Side-chain recognition in a minibinder for a Pseudomonas DUF1090 protein

The target is a DUF1090 domain-containing protein from Pseudomonas.

Target sequence: MGGYANAQQGDTCEEQRAAIMNKIEHASAEGNTHKQSGLETALSYVNRYCSDRVSDKHEDRISRAESEVELRSNQLDAAIETDSPVLIKKYHAKLELALRKLEIAHGSTGQ

Starting minibinder: MKKESKESKKERRKVYKEAAEFTLKNIEKLLELLKKNGSKLSRSEKMVIIRILIKAAKWLFKLNLRLAQ

Folding the sequences together gives this model.
């Protein structure tokens, strides 16, 4: 299924979406409904090829998830060092969520 | 001099137990992530996971000591 003609492998999905959306906006302003319809179809293929649910670049999601995991791990580490049950409860829950986000971010790479 | 109530001790031990169970479960998940995706992870990504694993081992040790008290 990865055989669709997307020749610009260097561009991120968000960059490709933005470029097509700009062209749709111009075609709409010109009243060119045939061009607009063709561009909307192209956008549909880009969304399908890049996954319909990607709102951010994949690498950015991984980087943000890693940063959050590091932050929450440091906070939990400090909470355990000071033996603060209130903070331990708070930050293990926050770290659990951060690790779930990291797992999801890595899982979207296919394996 | 501070006297902890039975209810407060029970809540504190519950927190330790839940944190220890969370820690063990996530060690297992992180090891699995390294095994299945190791060749696909950058050096930086691996180092984040390894740092968390080292901290998690320390946390598990400390939490279990407190539960033994």
């Amino acid at each position: 299924m990865g055989g669709y003609a997307n020749a610009q492998q260097g561009d991120t999905c968000e960059e490709q979406r933005a470029a097509i959306m700009n062209k749709i906006e111009h075609a709409s302003a010109e009243g060119n409904t045939h061009k607009q319809s063709g561009l909307e179809t192209a956008l549909s293929y880009v969304n399908r090829y890049c996954s319909d649910r990607v709102s951010d670049k994949h690498e950015d999601r991984i980087s943000r998830a890693e940063s959050e995991v590091e932050l929450r791990s440091n906070q939990l580490d400090a909470a355990i060092e000071t033996d603060s049950p209130v903070l331990i409860k708070k930050y293990h829950a926050k770290l659990e969520l951060a690790l779930r986000k990291l797992e999801i971010a890595h899982g979207s790479t296919g394996q | 001099m501070k006297k902890e109530s039975k209810e407060s001790k029970k809540e504190r031990r519950k927190v330790y137990k839940e944190a220890a169970e969370f820690t063990l479960k996530n060690i297992e998940k992180l090891l699995e992530l390294l095994k299945k995706n190791g060749s696909k992870l950058s050096r930086s990504e691996k180092m984040v996971i390894i740092r968390i694993l080292i901290k998690a081992a320390k946390w598990l040790f400390k939490l279990n000591l407190r539960l033994a008290q």

All structures and binding outcomes described here are computed predictions, not measurements.

In the first round, binder Leu63, in the second helix, is changed to Met, and binding is predicted to be far poorer. The leucine only grazes target Ile80, yet with methionine no reliable complex is predicted. So marginal a contact does not explain the loss, and the starting design remains the template.

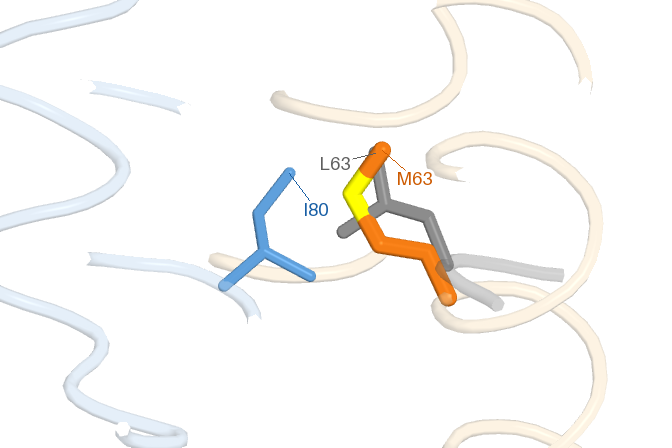
Leu63 to Met near target Ile80, with the old side chain gray, the new one orange and target residues blue. In every panel, a dashed line is a polar contact in that particular model; the text goes by what most predictions agree on, which may be fewer bonds.

Modeling suggests that, upon replacing loop residue Leu41 with Phe and second-helix Lys58 with Arg, the binder loses affinity. Phenylalanine rests against target His106 as leucine does, and arginine preserves the salt bridges to target Asp77 and Glu81. Binder Leu33, however, shifts from target His106 to Glu103. The larger side chains may disturb the fit, but neither can be singled out, and neither is kept.

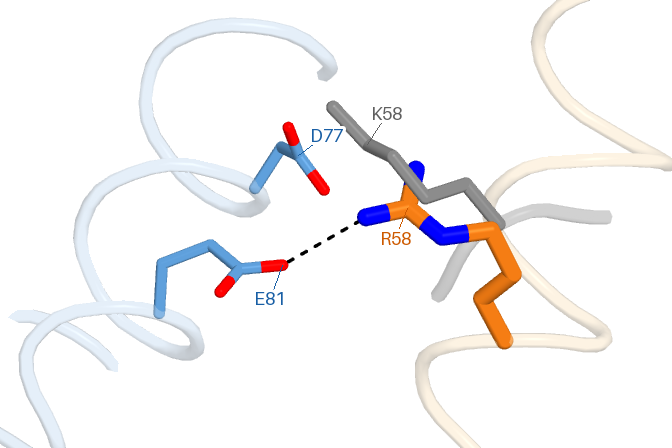
Lys58 to Arg, with target Asp77 and Glu81.

After Lys55 to Gln, in the second helix, the binder is predicted to bind more loosely. The lysine donates hydrogen bonds to target Ser73 and Asn74. Glutamine bonds to target Asp77 instead, while binder Lys58 loses its salt bridge to that aspartate. A neutral amide seems a poor substitute for a long cation on this acidic surface, so the lysine stays.

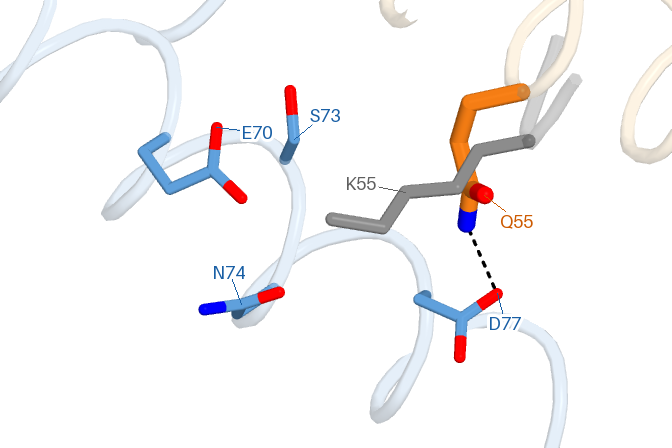
Lys55 to Gln, with target Glu70, Ser73, Asn74 and Asp77.

Predicted engagement of the target wanes with Lys40 to Ser and Arg66 to Lys. Lys40, ending the first helix, only brushes target Gln111, and serine finds no lasting partner. Late in the second helix, Lys66 retains the arginine's salt bridge to target Asp83 and its packing on Ile80, but lacks the hydrogen bond to the Ile80 backbone. Binder Leu63 gains packing on that isoleucine, while binder Lys62 leaves it and binder Glu45 leaves target Glu66. The cost cannot be assigned to one replacement, and the template is unchanged.

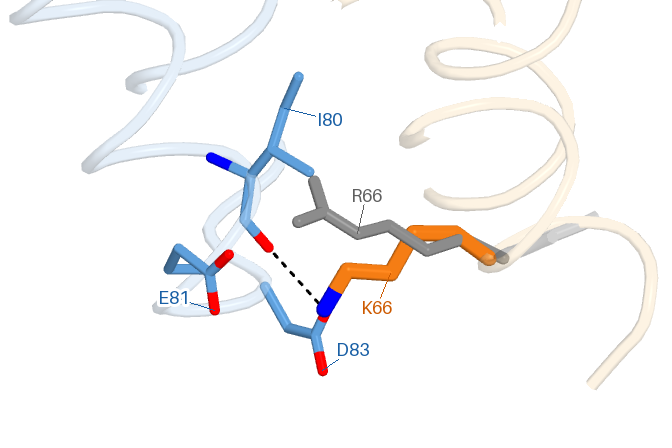
Arg66 to Lys, with target Ile80, Glu81 and Asp83 and the earlier binder superimposed on the new pose.

What is modeled next is Tyr16 to Phe, in the first helix, and it appears to impair binding severely. Tyrosine packs against target Ile88 and hydrogen-bonds to Asp83. Phenylalanine offers the same ring without the hydroxyl and yields no dependable pose, which suggests that the bond to the aspartate helps seat the binder. Tyrosine is retained.

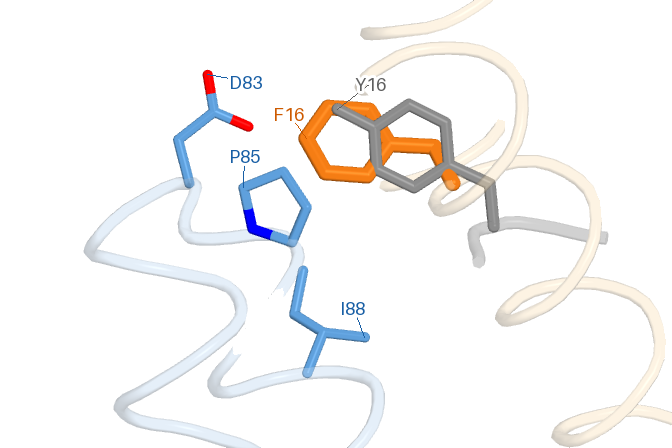
Tyr16 to Phe, with target Asp83, Pro85 and Ile88.

If the binder is edited by Glu32 to Arg and Ile52 to Met, it is expected to bind more strongly. In the first helix, Glu32 has no steady partner, whereas arginine forms a salt bridge with target Glu103. In the second, Ile52 packs only on target Val69, while the longer, flexible methionine also reaches Ser73 and Leu95. Binder Leu30 loses touch with target Leu99, and binder Glu45 with target Glu66. Better charge pairing and fuller packing may both contribute, and this variant becomes the template.

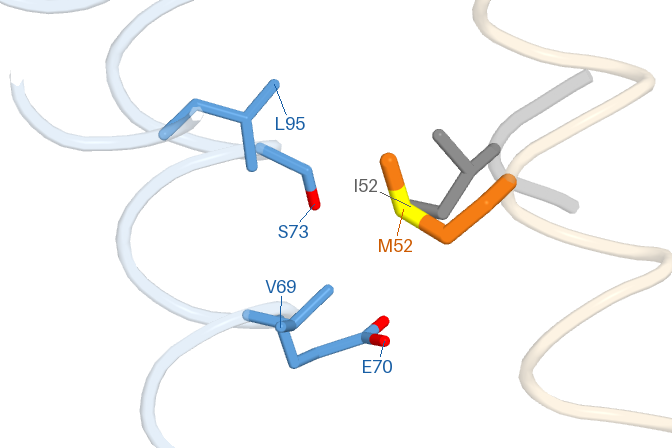
Ile52 to Met, with target Val69, Glu70, Ser73 and Leu95.

If Leu33 to Val and Lys58 to Val are made, binding is predicted to be much poorer. Leu33, in the first helix, leans on target His106, and Lys58 pairs with target Asp77. Valine is shorter than either, uncharged and less favorable in a helix, any of which could explain why no credible complex emerges. Both replacements are discarded.

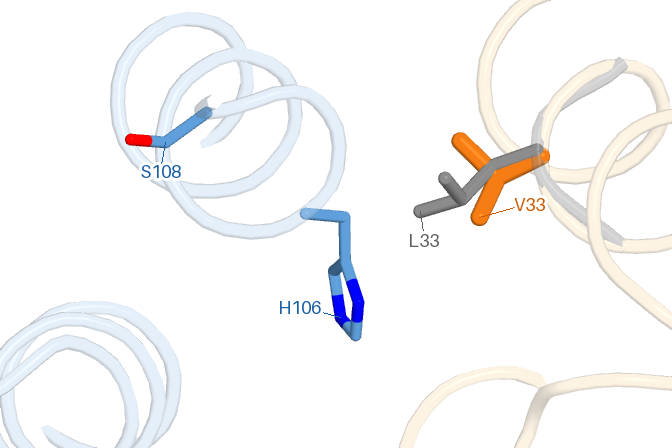
Leu33 to Val, with target His106 and Ser108.

Modeling suggests that, upon Ser42 to Thr, the binder roughly retains its affinity. Neither side chain makes steady contact with the target from this position in the loop, so the extra methyl group presumably has little to affect. The template keeps its serine.

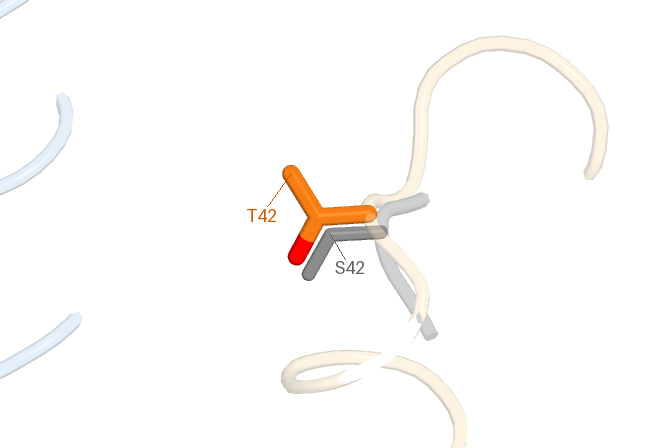
Ser42 to Thr, with no target residue near enough to be drawn.

After Tyr16 to Gly and Glu18 to Leu, both in the first helix, the binder is expected to bind far more loosely. No convincing pose is found. Glu18 has no regular target contact to lose, but glycine removes the ring that meets target Ile88 and the hydroxyl that meets Asp83, and it tends to loosen a helix. The result agrees with the phenylalanine round, although a part for Leu18 cannot be excluded. The template stands.

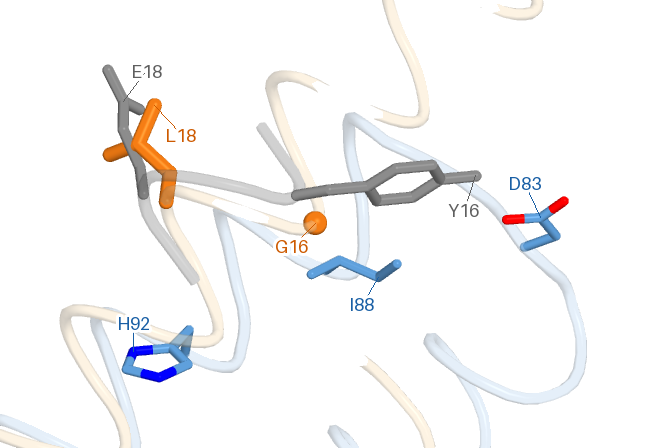
Tyr16 to Gly and Glu18 to Leu, with target Asp83, Ile88 and His92.

Predicted engagement falls sharply with Lys29 to Glu and Arg66 to Val. Lys29, in the first helix, pairs with target Glu25, though it lies near the like-charged Arg100. Glutamate gives up that pairing and meets a like charge of its own in target Glu103. Val66 loses the arginine's hold on target Ile80 and Asp83. Binder Tyr16 gains packing on target Pro85, apparently too little to offset the lost charge pairs, and neither replacement is adopted.

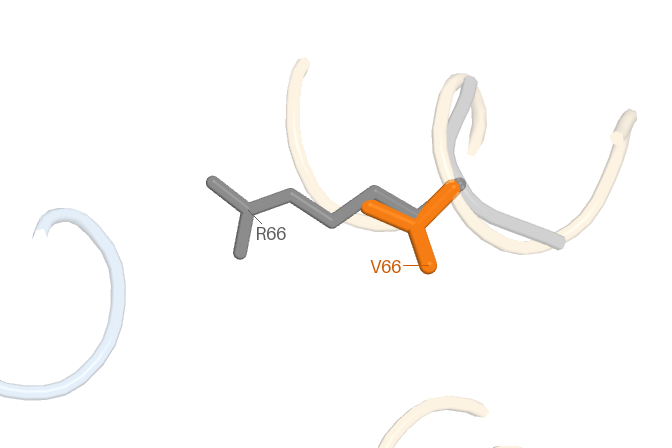
Arg66 to Val, with the earlier binder superimposed on the new pose and no target residue near enough to be drawn.

The next replacement modeled is Val15 to Thr, in the first helix, and it appears to impair binding greatly. Valine sits against the nonpolar target residues Pro85 and Ile88. Threonine has a similar shape but trades a methyl for a hydroxyl, and here the complex cannot be placed with confidence. Added polarity may suit the patch less well, though that hardly explains so large an effect. Valine stays.

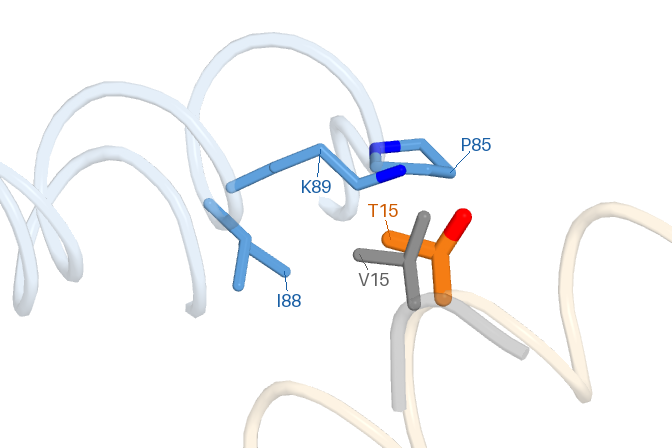
Val15 to Thr, with target Pro85, Ile88 and Lys89.

If the binder is edited by Lys58 to Asn and Arg66 to Trp, it is expected to bind much less strongly. These replacements remove the positive charges that pair with target Asp77 and Asp83, and no trustworthy pose results. A short amide and a bulky indole probably cannot stand in for those salt bridges, although their separate effects are unknown. The template is unchanged.

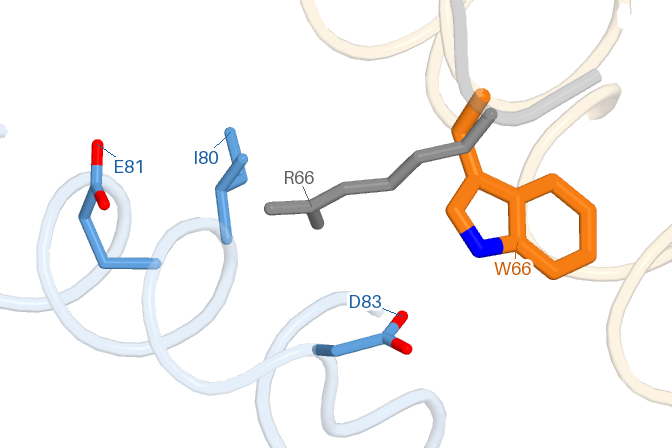
Arg66 to Trp, with target Ile80, Glu81 and Asp83.

If Lys29 to Arg and Lys55 to Ile are made, binding is predicted to be far poorer. Arginine conserves the charge that faces target Glu25 and Arg100. Isoleucine, however, can supply neither the salt bridge Lys55 makes to target Glu70 in this template nor its hydrogen bonds to Ser73 and Asn74. Given the glutamine result, position 55 is the likelier cause, but there is no reliable structure to confirm it. Both lysines remain.

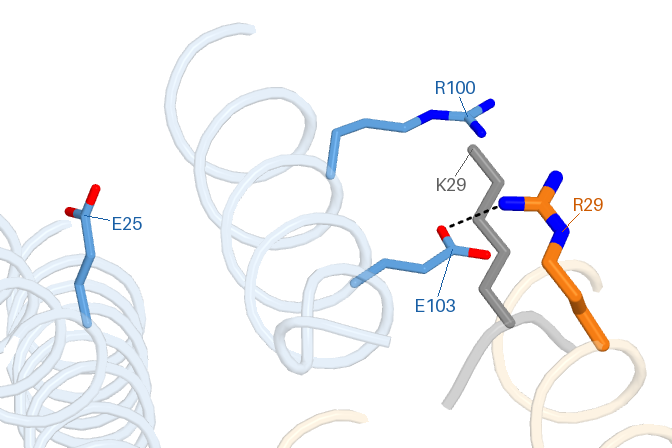
Lys29 to Arg, with target Glu25, Arg100 and Glu103.

Modeling suggests that, upon Lys58 to Pro, the binder loses much of its affinity. Proline cannot pair with target Asp77, and it lacks the backbone amide hydrogen needed within a helix. It may therefore also distort the segment carrying binder Trp59, which lies against target Leu76, Ile80 and Leu95. No firm pose is obtained, and proline is set aside.

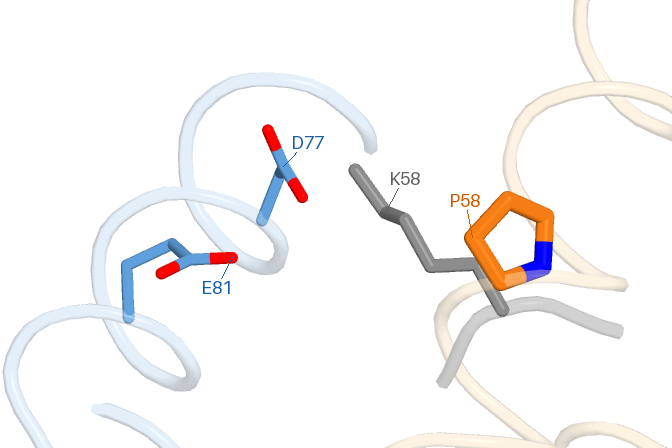
Lys58 to Pro, with target Asp77 and Glu81.

After Phe22 to Arg, in the first helix, the binder is predicted to bind more tightly. Phenylalanine packs on target His92, Leu95 and Glu96. Arginine gives up the leucine contact but still lies along the histidine and forms a salt bridge with the glutamate, while binder Thr23 gains a hydrogen bond to His92. This partly polar site seems to prefer a side chain that combines a packing surface with a positive tip. Arg22 joins the template.

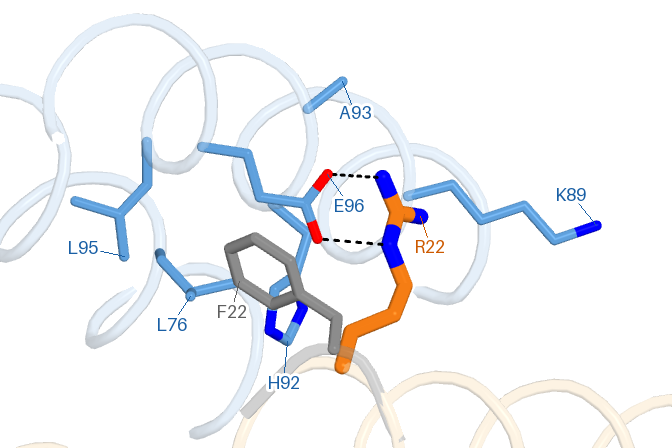
Phe22 to Arg, with target residues including His92, Leu95 and Glu96.

Predicted engagement drops steeply with Val15 to Gln and Lys55 to Gln, and no dependable complex forms. The first replacement puts a longer, polar side chain where valine now touches target Pro85 and Lys89. The second removes the charge that serves target Glu70, beside Ser73 and Asn74. Gln55 is already unfavorable alone in an earlier template, so the share due to Gln15 is uncertain. Neither is carried forward.

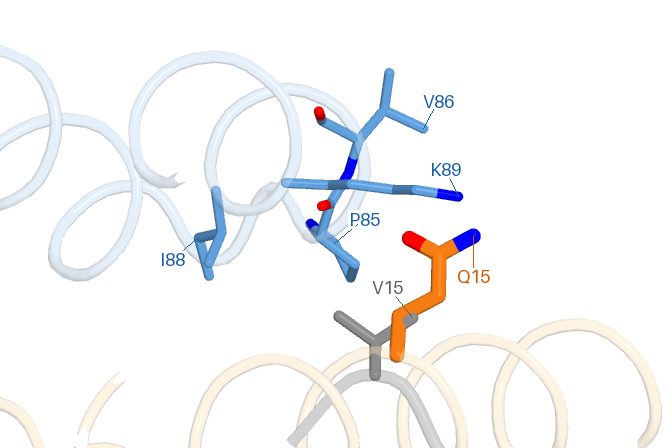
Val15 to Gln, with target Pro85, Val86, Ile88 and Lys89.

Modeled next are Asn37 to Tyr and Leu41 to Met, which together appear to enhance binding. Asn37, late in the first helix, scarcely reaches target His106, whereas the broad tyrosine ring packs against both His106 and Gly107. In the loop, methionine maintains the leucine's contact with His106. Fuller coverage of this end of the target helix plausibly accounts for the gain, though the replacements are not separated. Both enter the template.

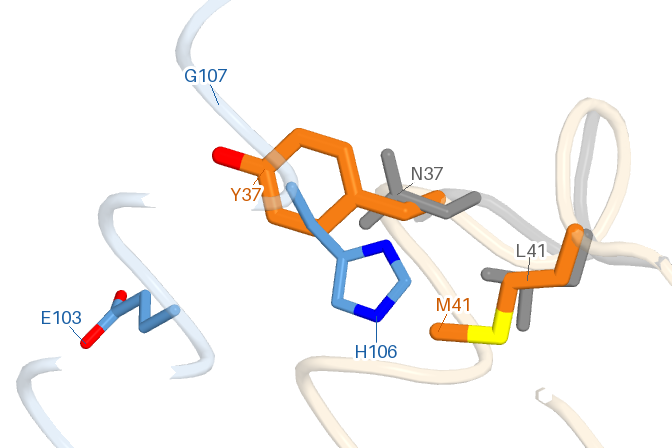
Asn37 to Tyr and Leu41 to Met, with target Glu103, His106 and Gly107.

If the binder is edited by Arg12 to Leu and Met41 back to Leu, it is expected to bind less strongly. Arg12, in the first helix, just reaches target Asp83, and leucine packs on Pro85 instead. Either residue at position 41 touches target His106. The loss might reflect the missing charge near the aspartate or a better fit of methionine, but the contacts do not decide. The template stays as it is.

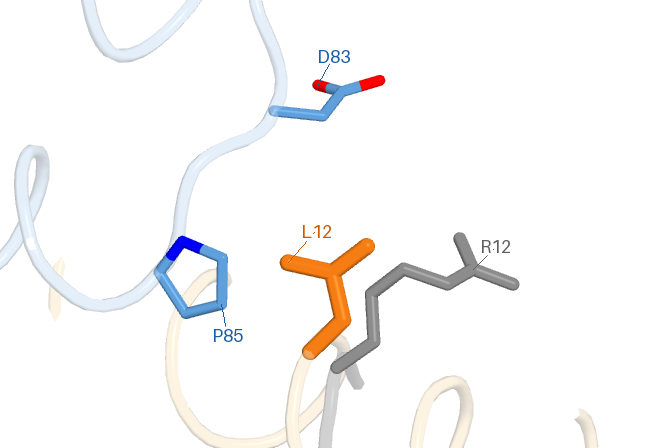
Arg12 to Leu, with target Asp83 and Pro85.

If Val15 to Thr and Arg66 to Lys are made, binding is predicted to be comparable. Threonine keeps contact with target Pro85 but not Ile88. Lysine keeps the salt bridge to target Asp83 but loses the arginine's packing and its hydrogen bond to the Ile80 backbone. Both replacements figure in earlier losses, so their tolerance here may depend on the improved template or on their combination. With no predicted gain, neither is kept.

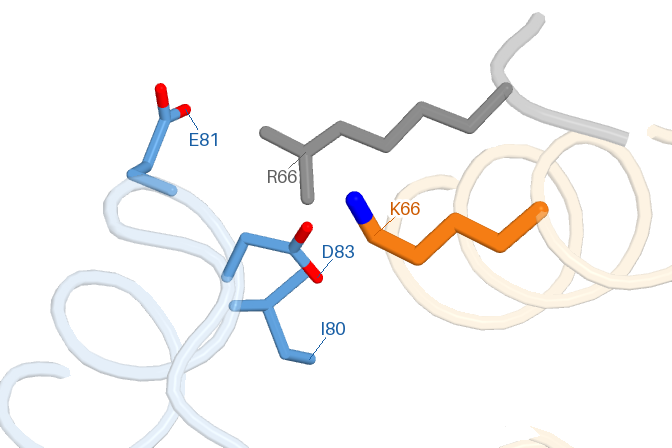
Arg66 to Lys, with target Ile80, Glu81 and Asp83.

The best design is therefore the template carrying Phe22 to Arg, Glu32 to Arg, Asn37 to Tyr, Leu41 to Met and Ile52 to Met. It is predicted to bind far better than the starting design, through a confidently modeled interface.

Final minibinder: MKKESKESKKERRKVYKEAAERTLKNIEKLLRLLKKYGSKMSRSEKMVIIRMLIKAAKWLFKLNLRLAQ

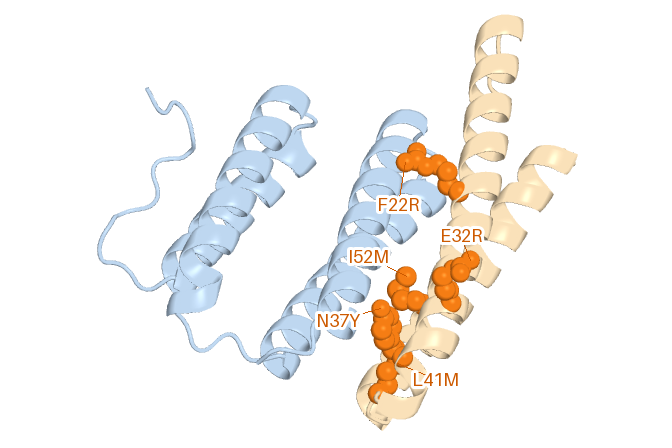
The whole final complex, with the target pale blue, the binder pale orange and side chains that differ from the start as orange spheres.

Against this largely helical, acidic surface, the predictions favor long, positively charged side chains. Binder Arg51 and Lys55 pair with target Glu70, Lys58 with Asp77, Lys62 with Glu81, Arg66 with Asp83, and Arg22 with Glu96. Target Glu103 also takes a cation, supplied in the final model by Lys29 rather than Arg32. Binder Tyr16 appears to need its hydroxyl for target Asp83.

Between these charges, the models favor nonpolar and aromatic packing. Binder Trp59, never varied, spans target Leu76, Ile80 and Leu95 and hydrogen-bonds to Asp77. Met52 reaches target Val69, Ser73 and Leu95, Tyr37 and Met41 cover target His106, and Val15 meets target Pro85 and Ile88. Some of these preferences rest on paired replacements, and threonine at 15 with lysine at 66 is tolerated only in the most improved template.

The predictions argue against variants that remove the positive charge at binder positions 29, 55, 58 or 66, give up Tyr16, or put proline in the second helix. They also favor keeping Leu63, whose slight contact is a poor guide to the modeled cost of replacing it.